Client: The target is a DNA-binding protein from Halomonadaceae, and the binder is an 85-residue minibinder. Each chain is numbered from its own first residue.
Target sequence: MDDFRKTRLGITNAARLLNVRVTELKDAIHQEKLLRGVAPPLPFQRTGIRQTEMLFNAGDVMDCAEALKRLTAKPQ
Starting binder, the first parent sequence: SEEDFEFAGEIFGVLASQFRVFMESGGKDTSAVKEIAERYSEEEVLEAFVKIIAKVSEDGSEEAEELKDDFILFFAKLFLALKEQ

A model of the two together, with the target as the first chain:
């Protein structure tokens, strides 16, 4: 599982995993605000070449997805 | 009846068909993911992931790298579904 958590996701697939729009995820990250009440996953950089392209550890996106689910399940 | 069922390959056939359905939905069809999560353990799914990624990585092409991204999305959703059980 630790090896899987370190696999990469691009911005489009990160947004799909979270079930949010790409623009919503980008805005939360760029404006340093909460994503629907949860801290968004923070991207890592593979190199300095693609400063504008966000890559994420799959585990970080999964943790955010679980936190989002706990918040939405709680209100019932 | 002849069944890939006797093989570790049964899970690969199921994963391949459900992955195709999942990606055709734009990653929105969670029924494919939930069906697999109900049939297999986390350990079985993780072993399948390792083997799939090793196989795709033998190719080394850009198409294989894009495929790995999409498999990682699929498996991430699958592991989340397994945890919900």
């Amino acid at each position: 599982m630790d090896d899987f958590r370190k696999t990469r996701l691009g911005i489009t697939n990160a947004a799909r995993l979270l079930n949010v729009r790409v623009t919503e995820l980008k805005d939360a990250i760029h404006q340093e605000k909460l994503l629907r009440g949860v801290a968004p996953p923070l991207p890592f950089q593979r190199t300095g070449i693609r400063q504008t392209e966000m890559l994420f550890n799959a585990g970080d996106v999964m943790d955010c997805a679980e936190a989002l689910k706990r918040l939405t399940a709680k209100p019932q | 009846s002849e069944e890939d069922f006797e093989f570790a390959g049964e899970i690969f056939g199921v994963l391949a068909s459900q992955f195709r359905v999942f990606m055709e939905s734009g990653g929105k069809d969670t029924s494919a993911v939930k069906e697999i999560a109900e049939r297999y353990s986390e350990e079985e799914v993780l072993e399948a992931f390792v083997k799939i990624i090793a196989k795709v990585s033998e190719d080394g092409s850009e198409e294989a790298e894009e495929l790995k991204d999409d498999f990682i999305l699929f498996f991430a959703k699958l592991f989340l579904a397994l945890k919900e059980q």

Consultant: Structures and outcomes alike are computed, not measured: every call on binding comes from how a predicted interface is rated.

Client: The first step is A76S. The binder's Ala76 sits on helix 4 and packs against the target's Phe4, Leu17 and Met62. Is the A76S variant worth pursuing for binding?

Consultant: Not for binding; it is predicted to be about unchanged, so the parent sequence stays. Ser76 keeps all three contacts, and the binder's Ile72 now also touches the target's Arg8. Serine is only slightly larger than alanine, which probably explains why the site tolerates it.

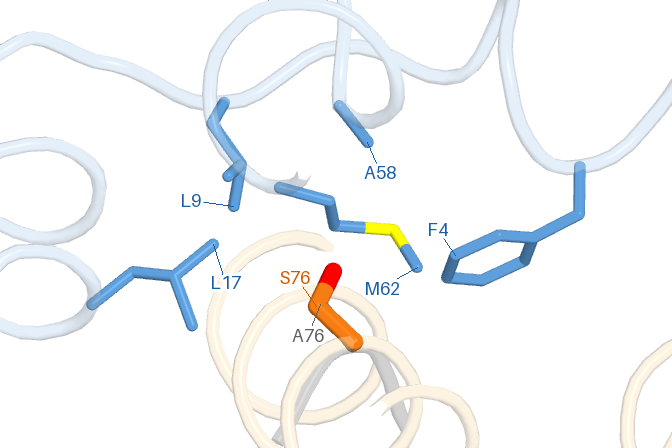
Close-up of A76S beside the target's Phe4, Leu17 and Met62, with the old side chain gray, the new one orange and the target's residues blue. In every panel, a dashed line is a polar contact in that particular model; some don't hold up in repeat predictions, and the text doesn't count them.

Client: Next is F49M + F75Y + F79L. In the parent sequence, Phe49 on helix 3 touches the target's Phe4 and Thr7. On helix 4, Phe75 packs on Phe4, and Phe79 on Met1 and Phe4. Does this variant push the predicted affinity of the binder up or down?

Consultant: Down, by a large predicted margin, and the parent sequence is kept. The model finds no dependable placement for the variant, so there are no new contacts to read. Two of the three mutations remove an aromatic ring near the target's Phe4, which may weaken the greasy packing there. The step can't say which mutation matters most.

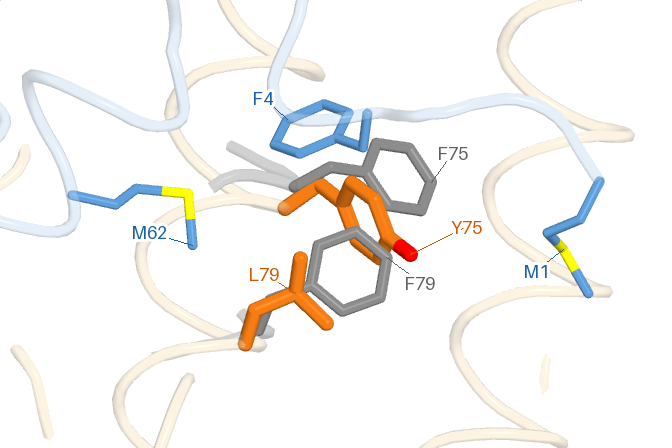
Close-up of F75Y and F79L near the target's Met1, Phe4 and Met62.

Client: Now F75W + K77V + F79I, all on helix 4. Phe75 packs on the target's Phe4, and Phe79 on Phe4 and Met1. Lys77 lies against Leu17, and its side chain hydrogen-bonds to the backbone of Arg16. Would this variant be preferred over the parent sequence for engaging the target?

Consultant: No, the parent sequence is predicted to bind far better, and it stays. Again the variant has no reliable modelled pose. Valine can't make the hydrogen bond that Lys77's side chain made, and isoleucine has no ring. Either change could contribute, as could the bulkier tryptophan, but they were made together.

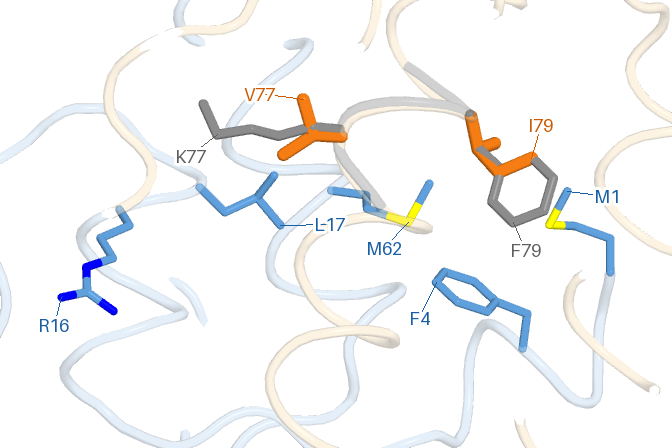
Close-up of K77V and F79I laid onto the parent's pose, with the target's Met1, Phe4, Arg16 and Leu17.

Client: The next step is L73H + F75W + K77L. Leu73, on helix 4, packs among the target's Asn13, Arg16 and Leu17. Phe75 and Lys77 have the contacts already described. Is it correct to say that this variant outperforms the parent sequence in predicted binding?

Consultant: Incorrect; it is predicted to underperform badly, and the parent sequence remains. The interface isn't modelled with any confidence, so the new side chains can't be assigned contacts. One plausible factor is that histidine is more polar than leucine and so a poorer partner for the target's Leu17. The other two mutations could matter as much.

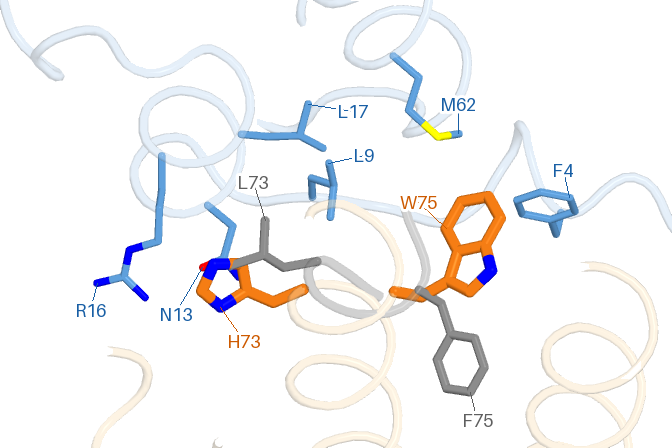
Close-up of L73H and F75W near the target's Phe4, Asn13, Arg16 and Leu17.

Client: Take F49Y alone. Phe49 on helix 3 touches the target's Phe4 and Thr7. Is the F49Y variant worth pursuing for binding?

Consultant: Not for binding; the prediction is roughly level, so the parent sequence is unchanged. Tyr49 still packs on the target's Phe4 but leaves Thr7. Elsewhere, the binder's Leu80 gains a contact with Leu17, while its Asp70 loses a hydrogen bond to Asn13. Keeping an aromatic ring against Phe4 may be what preserves the predicted binding.

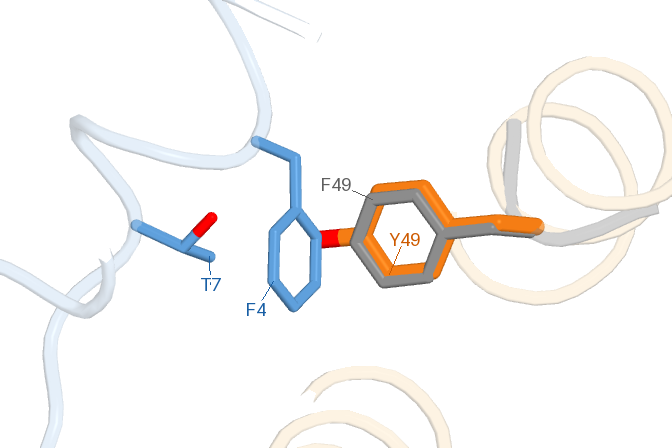
Close-up of F49Y with the target's Phe4 and Thr7.

Client: Then F75Y + K77L + L80I, on helix 4. Phe75 packs on the target's Phe4, Lys77 reaches Arg16's backbone and Leu17, and Leu80 packs on Met62 and Glu66. Your opinion: is the predicted affinity pushed up or down?

Consultant: Down, and the predicted drop is large. The parent sequence carries on. No trustworthy arrangement emerges for the variant. Leucine at 77 gives up both the positive charge and the side-chain hydrogen bond, which may hurt. Tyrosine and isoleucine look like milder swaps, but nothing here separates the three.

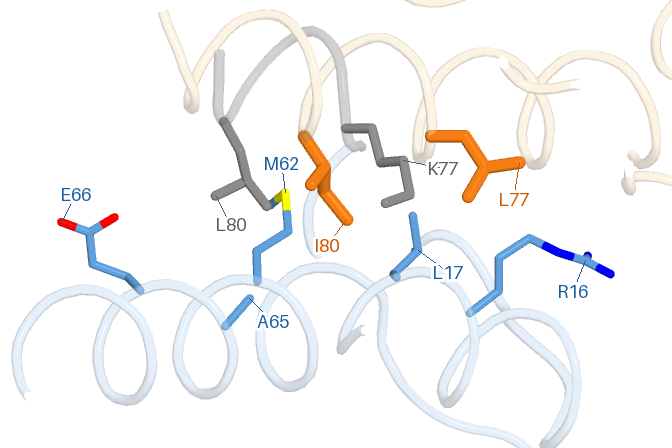
Close-up of K77L and L80I near the target's Arg16, Leu17, Met62 and Glu66.

Client: What about D69I + I72N + F75I? On helix 4, Asp69's backbone hydrogen-bonds to the target's Asn13. Ile72 packs on Phe4, Thr7 and Leu9, and Phe75 on Phe4. Would this variant be preferred over the parent sequence for engaging the target?

Consultant: No, the parent sequence is predicted to be much the better binder, and it is retained. The model can't place this variant consistently. Asparagine puts a polar group where Ile72 met the target's Phe4 and Leu9, a likely mismatch. The blame still can't be divided among the three mutations.

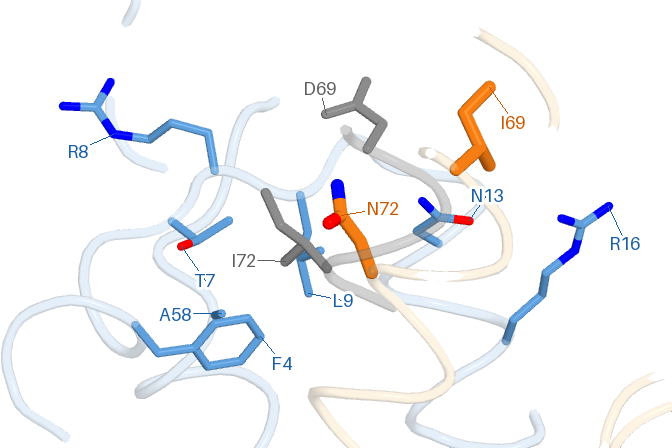
Close-up of D69I and I72N with the target's Phe4, Thr7, Leu9 and Asn13.

Client: G26R is a single mutation in a loop, where Gly26 only grazes the target's Arg16. Is it correct to say that the G26R variant outperforms the parent sequence in predicted binding?

Consultant: Correct; it is predicted to outperform, and G26R becomes part of the parent sequence. The contacts don't explain the gain. Arg26 ends up near the target's Arg16, and two positive charges would normally repel each other.

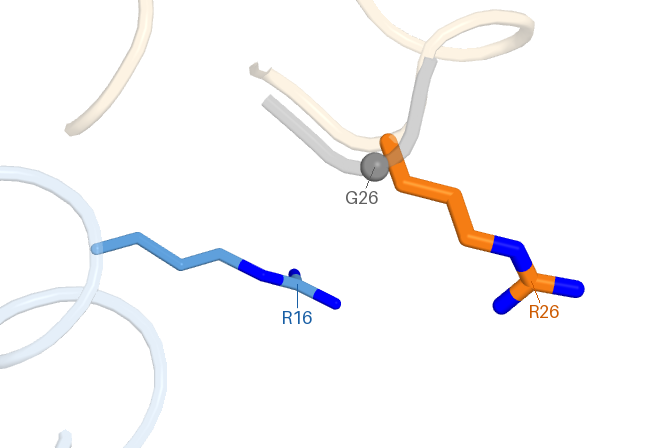
Close-up of G26R near the target's Arg16.

Client: With Arg26 carried forward, the next step is I72V + L73E + A76P. On helix 4, Ile72 now packs on the target's Phe4, Thr7, Arg8 and Leu9. Leu73 meets Asn13, Arg16 and Leu17, and Ala76 meets Phe4, Leu17 and Met62. Is this variant worth pursuing for binding?

Consultant: No, it is predicted to bind far worse, so the parent sequence with Arg26 stands. Its pose is too uncertain to read contacts from. Proline tends to disrupt a helix, and position 76 lies within helix 4, so A76P is a reasonable suspect. It isn't a proven one, since L73E also puts a charge by the target's Leu17.

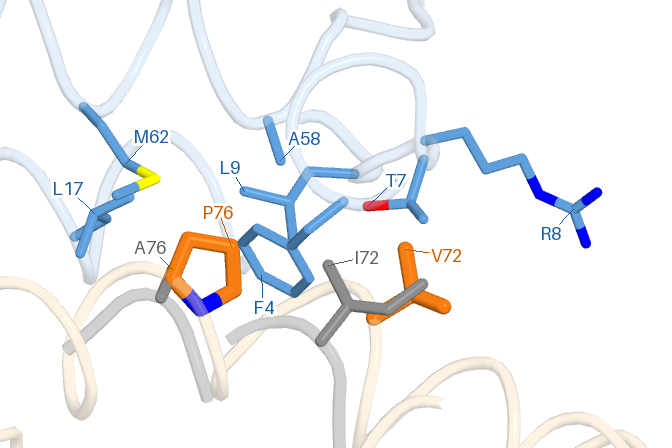
Close-up of I72V and A76P laid onto the parent's pose, with the target's Phe4, Thr7, Leu9, Leu17 and Met62.

Client: Consider L73Y + L80H + E84D. Leu73 packs on the target's Asn13, Arg16 and Leu17, and Leu80 on Met62 and Glu66. Glu84, also on helix 4, forms a salt bridge with Lys69. Is the predicted affinity pushed up or down?

Consultant: Down, plainly though not drastically, by the prediction, and the parent sequence holds. Tyr73 keeps all of Leu73's contacts. His80 leaves Met62 and Glu66 for the target's Lys69, and Asp84 is left with only a faint touch on Lys69. Aspartate is shorter than glutamate, which may be why the salt bridge is lost, but the step doesn't isolate that effect.

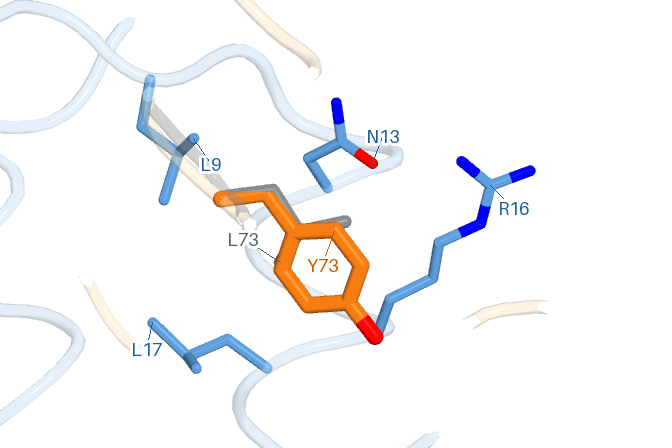
Close-up of L73Y with the target's Asn13, Arg16 and Leu17.

Client: Now A76L + L80K + E84M. Ala76 sits against the target's Phe4, Leu17 and Met62, Leu80 against Met62 and Glu66, and Glu84 pairs with Lys69. Would this variant be preferred over the parent sequence for engaging the target?

Consultant: No, the parent sequence is predicted to bind far better and is kept. The variant's modelled position is unreliable. Methionine has no charge to pair with the target's Lys69, and leucine is a good deal bulkier than alanine. Both are possible causes, and so is the lysine at 80.

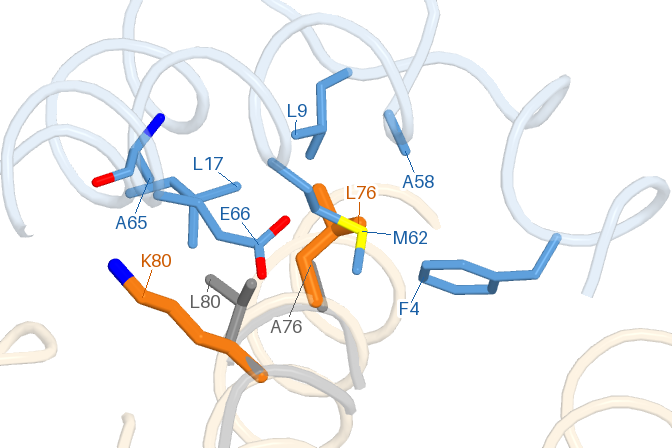
Close-up of A76L and L80K laid onto the parent's pose, with the target's Phe4, Leu17, Met62 and Glu66.

Client: F75S tests Phe75 on its own, where it packs on the target's Phe4. Is it correct to say that the F75S variant outperforms the parent sequence in predicted binding?

Consultant: Incorrect; it is predicted to underperform clearly, and the parent sequence stays. Ser75 still touches the target's Phe4, but the binder's Asp69 loses its contact with Leu9. Serine is small and polar, so it probably offers Phe4 much less greasy surface than a phenylalanine ring does.

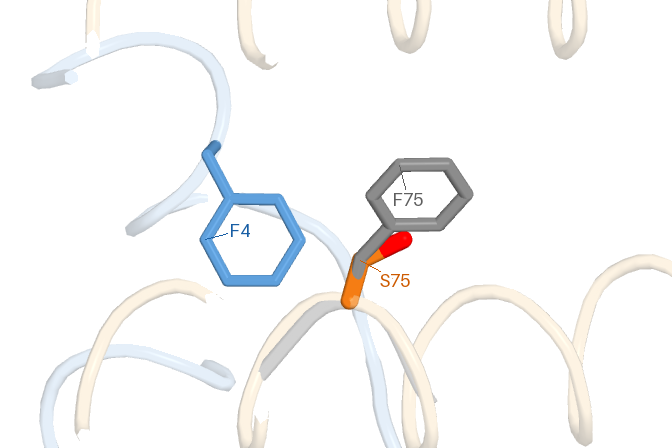
Close-up of F75S with the target's Phe4.

Client: I72E is also a single mutation. Ile72 packs on the target's Phe4, Thr7, Arg8 and Leu9. Is the I72E variant worth pursuing for binding?

Consultant: No, it is predicted to bind worse, and the parent sequence is unchanged. Glu72 keeps only Thr7. The binder's Phe49 also loses Thr7, and Asp69 loses both Leu9 and its side-chain hydrogen bond to Gly10's backbone. Glu42 gains one to Met1's backbone. A charged side chain is likely a poor match for the target's Phe4 and Leu9.

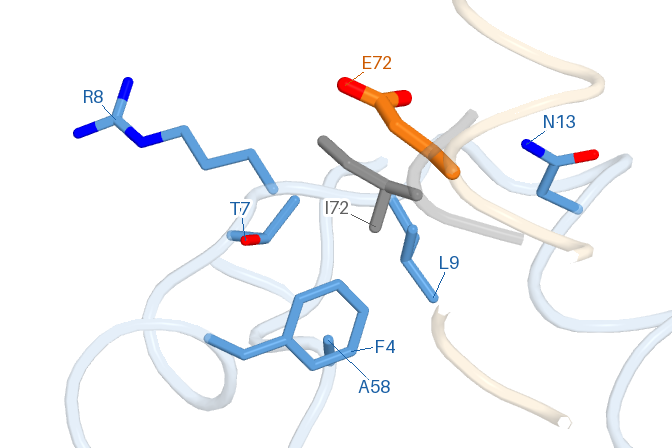
Close-up of I72E with the target's Phe4, Thr7, Arg8 and Leu9.

Client: Next, A76G. Ala76 packs on the target's Phe4, Leu17 and Met62. Does A76G push the predicted affinity up or down?

Consultant: Down, and steeply, according to the prediction; the parent sequence remains. Gly76 has only faint contact with the same three residues. Asp69 loses its contacts with the target's Leu9, Gly10 and Asn13, outweighing new ones made by the binder's Val50, Lys77 and Leu80. Glycine has no side chain to fill the space, which may be the root of the loss.

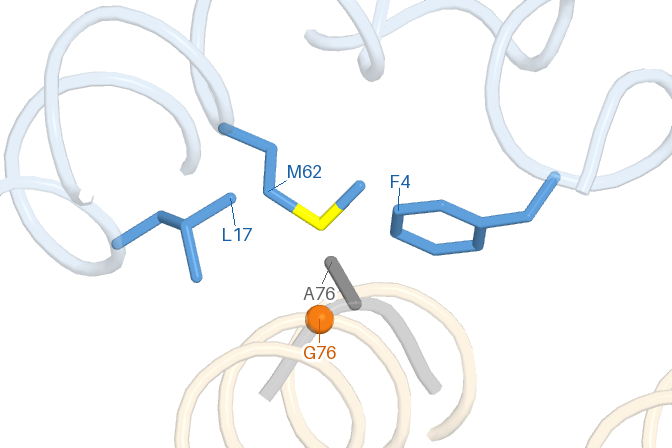
Close-up of A76G with the target's Phe4, Leu17 and Met62.

Client: F75E returns to the residue that packs on the target's Phe4. Would the F75E variant be preferred over the parent sequence for engaging the target?

Consultant: No, the parent sequence is predicted to bind far better, and it is retained. Glu75 still touches the target's Phe4, but Asp69 again loses Leu9, Gly10 and Asn13. Setting a negative charge against a greasy ring is the likely problem.

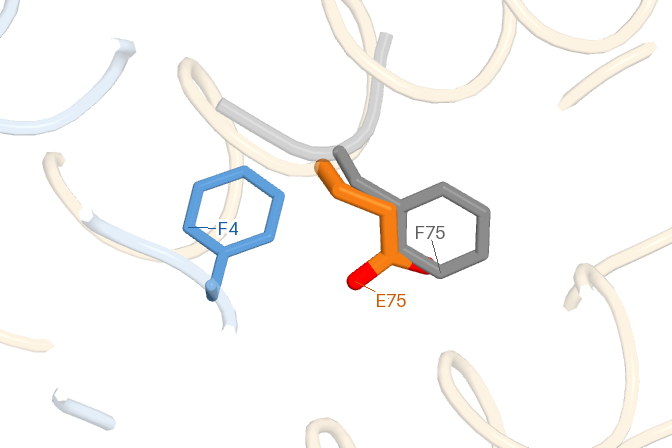
Close-up of F75E with the target's Phe4.

Client: Then R26G + V50R + I72T. This undoes the earlier loop mutation, removing an arginine near the target's Arg16. Val50 on helix 3 has no steady contact with the target, and Ile72 packs on Phe4, Thr7, Arg8 and Leu9. Is it correct to say that this variant outperforms the parent sequence in predicted binding?

Consultant: Correct; it is predicted to outperform, and all three mutations are carried forward. Arg50 forms a salt bridge with the target's Asp3. Thr72 keeps Phe4, Thr7 and Leu9 but drops Arg8, while Gly26 makes no steady contact. The new pairing of opposite charges is an attractive explanation, though the three changes weren't separated.

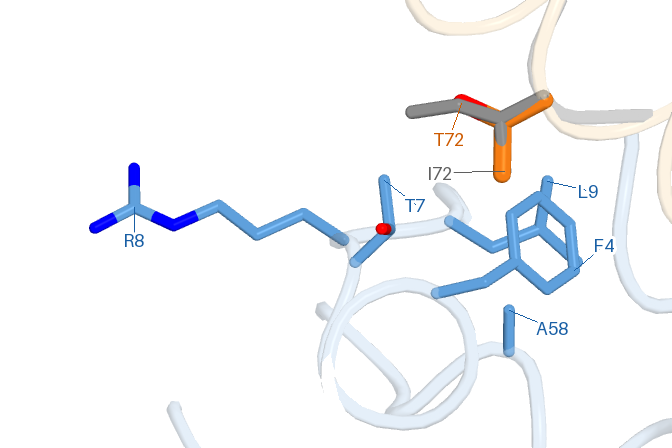
Close-up of I72T with the target's Phe4, Thr7, Arg8 and Leu9.

Client: Which design ends up as the overall best?

Consultant: This last one. It differs from the starting binder only by V50R and I72T, and it is predicted to bind far better.
Final binder: SEEDFEFAGEIFGVLASQFRVFMESGGKDTSAVKEIAERYSEEEVLEAFRKIIAKVSEDGSEEAEELKDDFTLFFAKLFLALKEQ

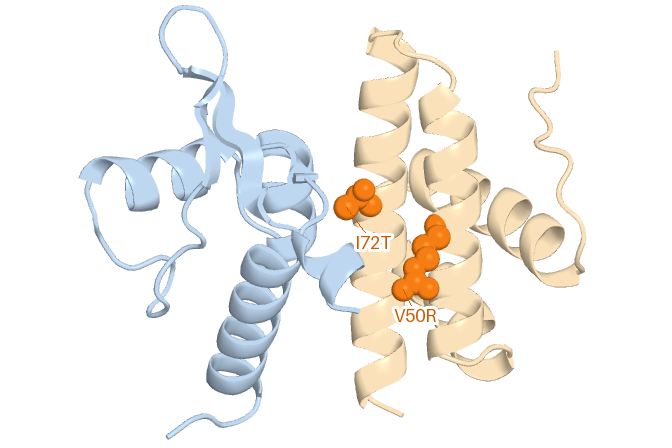
The whole final complex, with the target pale blue, the binder pale orange and the side chains that differ from the start as orange spheres.

Client: So what does this target want from a binder?

Consultant: The predictions favor a greasy, well-fitted helix 4 with charged partners around it. The clearest evidence is at 75, facing the target's Phe4: phenylalanine is favored, serine is worse and glutamate much worse. Position 76 needs something small but not absent. Alanine and serine rank alike, while glycine fares far worse.

At 49, an aromatic ring suits Phe4, whether phenylalanine or tyrosine. Position 72 accepts isoleucine, and threonine within the best design, but glutamate is disfavored. Leu73 against the target's Leu17, Phe79 against Met1 and Phe4, and Leu80 against Met62 all look worth keeping, though their replacements were tried only in groups.

For charge, the final model pairs the binder's Arg50 with the target's Asp3, Lys83 with Glu66, and Glu84 with Lys69. Asp69 and Asp70 hydrogen-bond to Asn13. Arg50's own share of the gain is untested, and so is the value of Lys83 and Asp70, which were never mutated. Position 26 stays open: arginine helped alone in the predictions, yet the best design has glycine.

What to avoid, then, is charge at 72 or 75 and glycine at 76. Be wary too of changing several helix 4 contact residues at once: every such step was predicted to bind worse, usually far worse, and none showed which mutation was responsible.